# Reading the interface of a minibinder for ferredoxin-thioredoxin reductase

Target, the catalytic chain of ferredoxin-thioredoxin reductase from Laminariales: MHSTKSENFYNRLKEMHNFAEIYAKQTNTFFCLDPSITSVIITGLATYKDQYGVPLCPCRNFRSEKAEIELNYWVCPCVSMRERKECHCKLFVQPNDSSASETQKISLDTIYKNL

Starting minibinder, 75 residues: QLSIEERRENLAILRRLIRHELKKLPPEEREKYRKEFRKLARKAIKDPTPEAIEKVRRLYRRIVLYNSGKPVPLQ

The binder's helix 1 ran along target I37, V40, I41 and Y48 and the loop carrying P58 and C59. Helix 3 covered target F9, T43 and the terminal N114 and L115, then led into the binder's tail loop. All structures, and all verdicts on whether binding rose, fell or held, were computed rather than measured. Residues below belong to the binder unless marked as the target's.

## Helix 1 and the tail loop

The first candidate combined H20L and K70I. H20 had packed against and hydrogen-bonded to target Y48, while K70 grazed target S6. With these substitutions, predicted affinity fell sharply. No reliable pose emerged, so the lost hydrogen bond was only a possible cause.

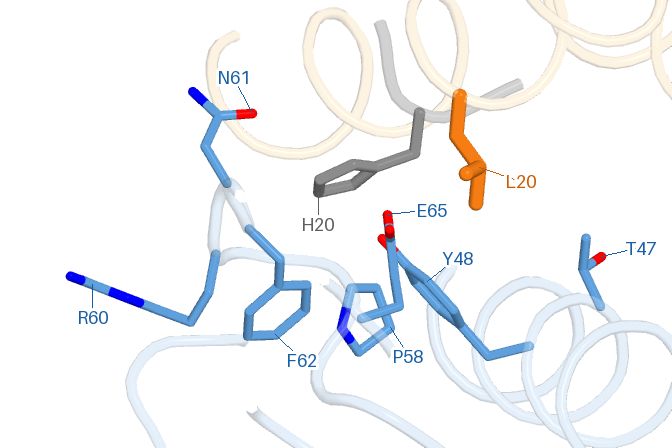
H20L near target T47 and Y48, with the old side chain gray, the new one orange and target residues blue. Dashes in these pictures mark polar contacts in a single prediction; only those that persist from model to model count as bonds in the text.

Next, H20M replaced the same partner of target Y48, and V72P changed a tail residue with no steady contact. Once both were made, modelled recognition improved, and this became the running best. M20 packed against target T47 and Y48, and P72 met target Y10, although E21 let go of target T47. Flexible methionine may have fitted the aromatic ring well, or proline may have steadied the tail.

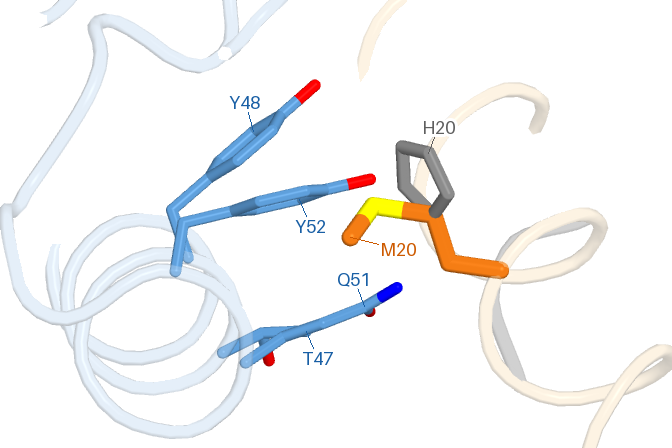
H20M near target T47 and Y48, with the old binder overlaid on the new pose.

L17E and R57K altered a leucine lying against target G44 and an arginine that touched target S36 and V40 and hydrogen-bonded to the target N114 backbone. As a result, much of the predicted affinity was lost. The pose was uncertain, but pressing a carboxylate against glycine, with no charged partner, was plausibly costly.

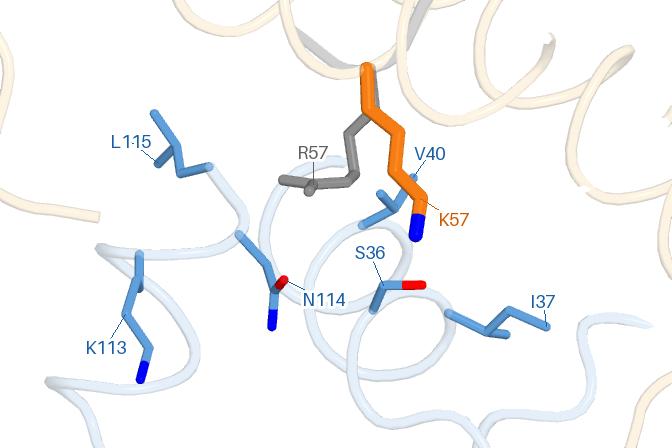
R57K near target S36, V40 and N114, overlaid on the earlier pose.

R61V came with L74Y. R61 had packed against target L115 and bonded to its backbone, while L74 rested on target L108, D109 and Y112. In this case, computed affinity dropped steeply. The binder could not be placed confidently, though valine's inability to donate a side-chain hydrogen bond may have mattered.

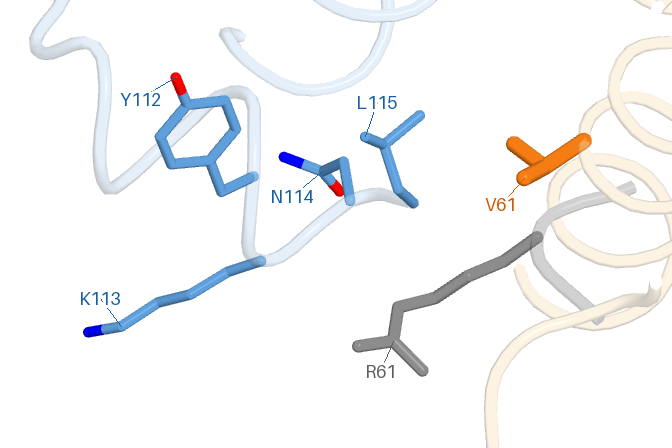
R61V beside target Y112, N114 and L115.

N10G removed a side chain touching target I37, and L74K put a charge at the target's L108 and Y112 patch. With both in place, predicted recognition deteriorated badly, leaving no dependable pose. Glycine could have loosened helix 1, and lysine could have suited the hydrophobic patch poorly despite nearby target D109.

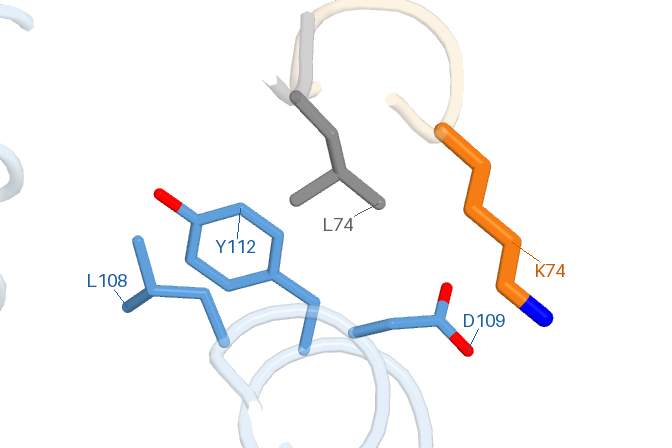
L74K near target L108, D109 and Y112, overlaid on the earlier pose.

## The target's P58 loop and N-terminal helix

I13V shortened a side chain touching target I41, P58 and C59, while P71A removed a ring lying on target Y10 and Y112. As a result, modelled affinity was reduced. V13 kept the same partners, but A71 had no steady contact, and E6 lost its salt bridge to target K90. That suggested a role for the proline, without isolating it.

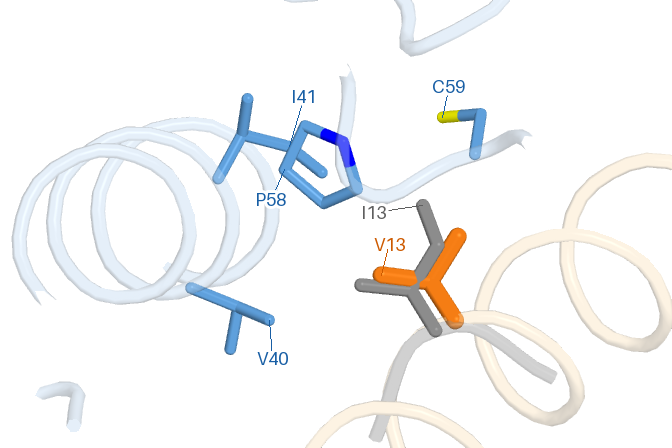
I13V among target I41, P58 and C59.

I13T alone then changed that isoleucine against target I41, P58 and C59. With this substitution, predicted affinity increased greatly, and T13 was carried forward. Threonine kept target P58 and C59 but left I41, and M20 slipped off target T47. A small, partly polar side chain may have suited the loop's edge, but no new hydrogen bond appeared, and the contacts did not explain the gain.

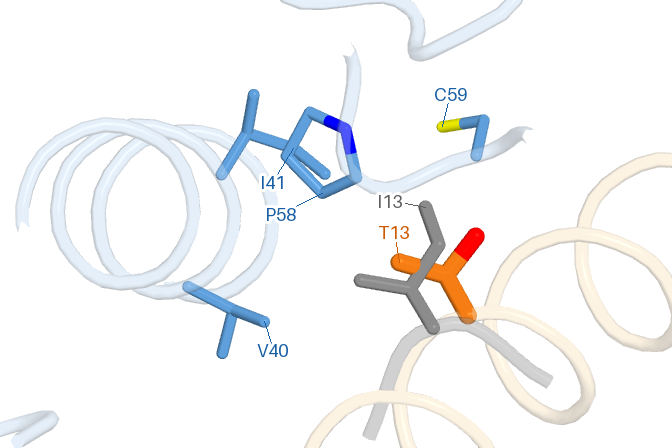
I13T among target I41, P58 and C59.

S68A and K70F followed. S68 had touched target F9 and bonded through its backbone to target S6, while K70 brushed target S6 and Y10. When both were made, computed recognition deteriorated sharply. A68 kept serine's partners and F70 packed against target S6, but G69 and P71 lost their hold on target Y10. The bulky ring may have displaced the tail.

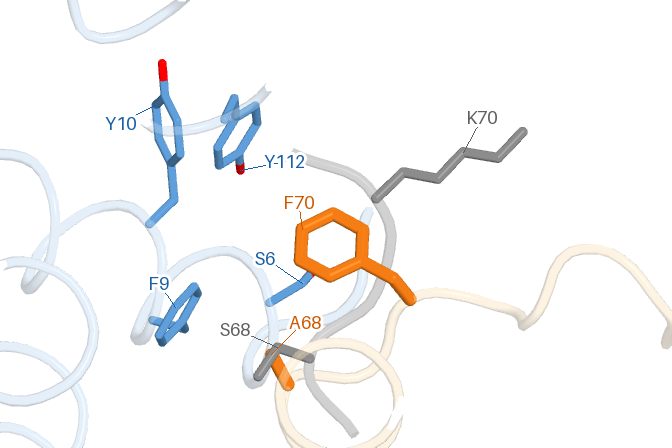
S68A and K70F near target S6, F9 and Y10.

T13I and M20L changed the residues facing target P58 and C59, and target Y48, respectively. As a consequence, predicted affinity declined. I13 added target I41 and C89, and L20 added target T47, yet R16 lost contacts with target C59 and R60. Extra hydrophobic packing apparently did not compensate for a looser grip on that loop.

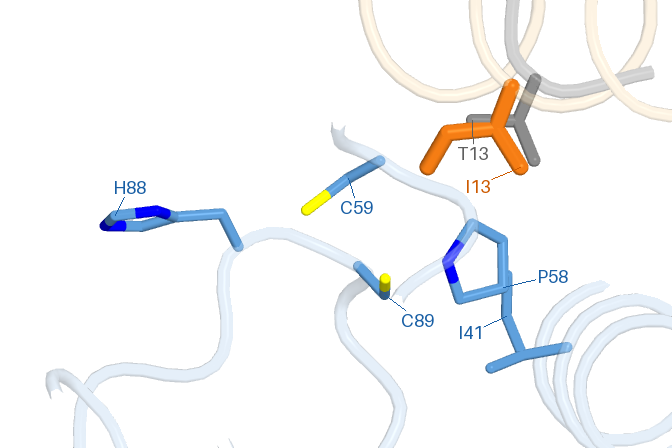
T13I among target I41, P58, C59 and C89.

T13L was paired with R16V. T13 had sat on target P58 and C59, and R16 had hydrogen-bonded to the backbone of target P58, C59 and R60. Here, expected affinity decreased greatly, with no trustworthy pose. Valine lacked arginine's reach and donor groups, and leucine may also have crowded the loop.

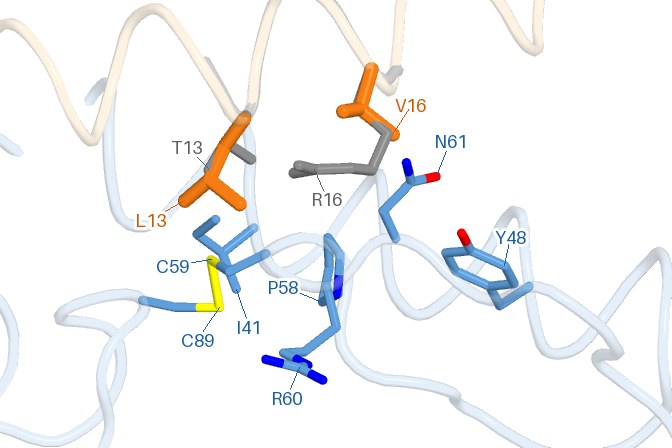
R16V and T13L near target P58, C59 and R60, overlaid on the earlier pose.

G69I and K70I replaced a glycine whose backbone bonded to target Y10 and the lysine skimming target S6 and Y10. Once they were made, modelled recognition became far worse. No convincing pose remained; perhaps the turn needed backbone angles that β-branched isoleucine adopts poorly.

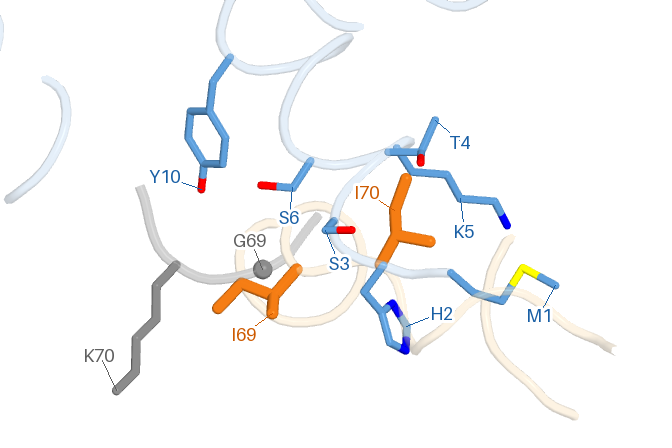
G69I and K70I near target S6 and Y10, overlaid on the earlier pose.

## The target's I37 and V40 patch

N10F and S68A changed the asparagine on target I37 and the serine beside target S6 and F9. As a result, predicted affinity was gained, and both entered the running best. F10 spanned target I37 and V40, while A68 kept its backbone hydrogen bond and touched target F9 and Y10. Either could have helped by matching a nonpolar surface. The outcome also cast suspicion on K70F in the earlier S68A pair.

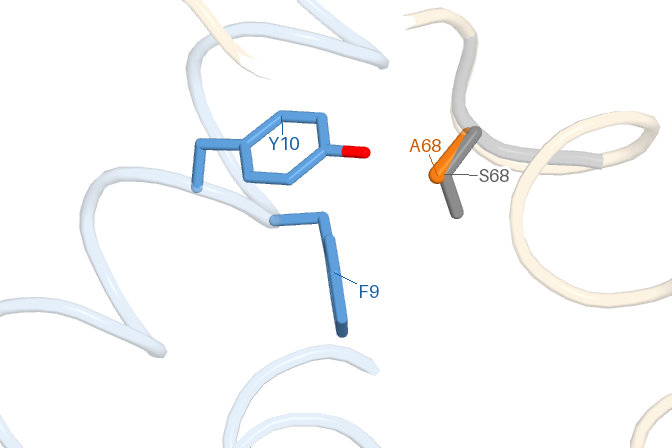
S68A against target F9 and Y10.

F10M and L14F reworked that patch, where F10 covered target I37 and V40 and L14 touched target V40. With this pair, computed affinity fell steeply. M10 lay on target S36 and I37, F14 stayed on target V40, and T13 lost target C59. Moving the aromatic bulk one turn along may have shifted helix 1.

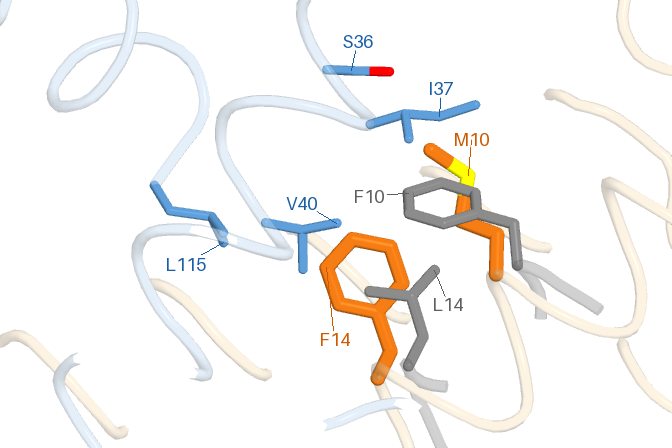
F10M and L14F near target S36, I37 and V40.

## The target's C-terminus and the surface around G44

R57M and L74R replaced the arginine on target V40 and N114 and the leucine on target L108, D109 and Y112. After both were made, predicted recognition deteriorated. M57 packed against target S36 and V40 without the backbone bond to N114, and R74 found no steady partner. Either loss could have been responsible.

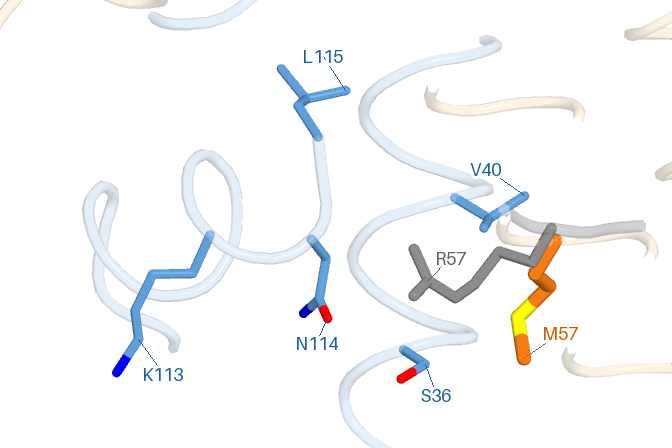
R57M near target S36, V40 and N114.

L2D and R61K changed a leucine touching target I37 and the arginine holding target L115. Modelled affinity was, on balance, neither gained nor lost, and the running best stood. D2 made no lasting contact, while K61 still touched target L115 and bonded to the backbone of target Y112 and K113. Lysine seemed a workable donor and L2 dispensable, unless their effects cancelled.

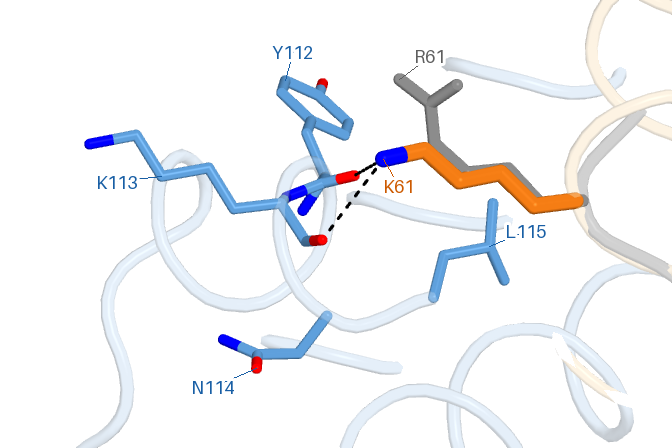
R61K beside target Y112, K113 and L115.

R61W and L74Y put aromatics in place of the arginine on target L115 and the leucine on target L108, D109 and Y112. In this event, predicted affinity decreased. W61 packed broadly, reaching target S39, T43 and I111, but lacked the hydrogen bond, and Y74 retained only target Y112. Broader packing apparently could not replace those interactions.

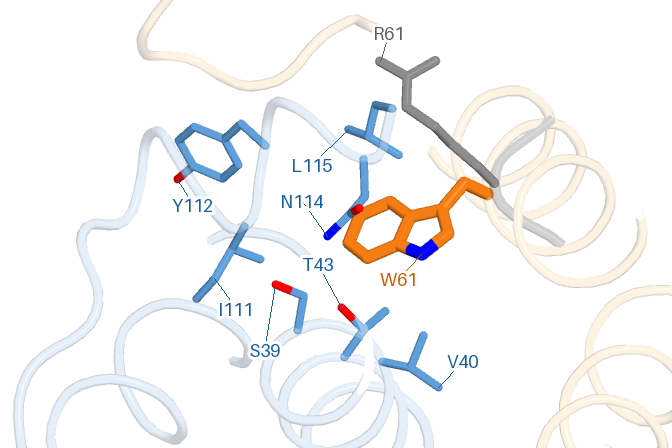
R61W among target S39, T43, I111 and L115.

T13I and L17I changed the threonine on target P58 and C59 and the leucine on target G44 and P58. With both made, computed recognition deteriorated greatly. I13 again reached target I41 and C89 while R16 lost its packing on target C59, and I17 no longer touched target P58. Both substitutions may have unsettled the fit against the loop.

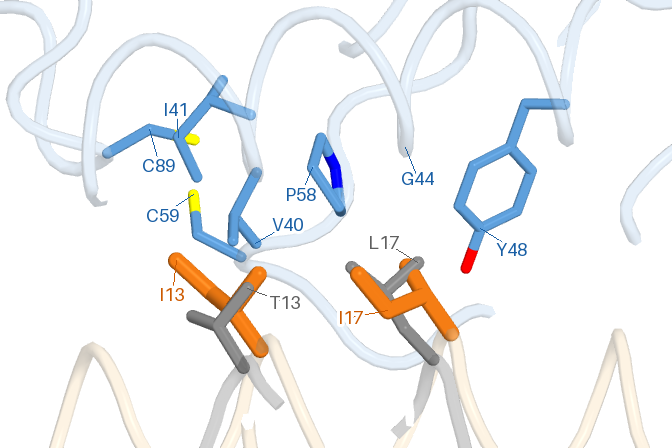
T13I and L17I near target I41, G44, P58 and C59.

## The whole interface

The best design carried N10F, I13T, H20M, S68A and V72P, and was predicted to bind far better than the start, with a confidently modelled interface.

Final sequence: QLSIEERREFLATLRRLIRMELKKLPPEEREKYRKEFRKLARKAIKDPTPEAIEKVRRLYRRIVLYNAGKPPPLQ

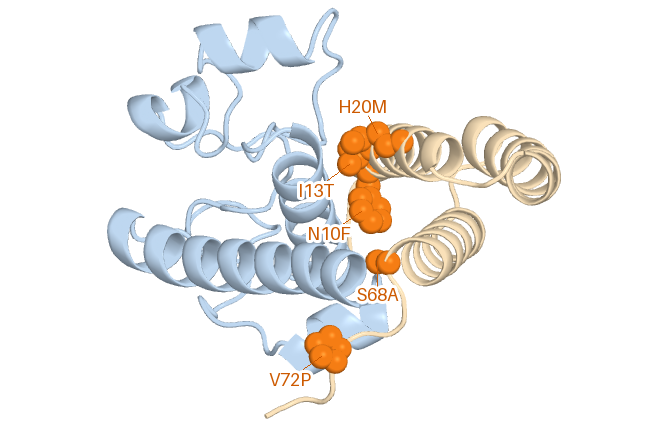
The final complex, with the target pale blue, the binder pale orange and side chains that differ from the start as orange spheres.

On helix 1, the predictions favored threonine at position 13, the only substitution tested alone, beside an R16 that could hydrogen-bond to the target's P58 loop. Around them, they favored hydrophobic side chains of particular shapes: F10 and L14 over the target's I37 and V40 patch, L17 against target G44, and M20 on target Y48.

On helix 3 and the tail, they favored long hydrogen-bond donors at 57 and 61 for the target's C-terminal backbone, compact A68 and G69 followed by P71 and P72 around target Y10, and leucine at 74. Y60, V64 and L65 also supplied packing but were never varied.

Judging from paired substitutions, the predictions argued against larger hydrophobes at 13, bulky nonpolar residues at 69 or 70, charge or β-branching at 17, and charged or aromatic residues at 74. Added packing was repeatedly a poor trade when it came with the loss of a hydrogen bond to the target's backbone.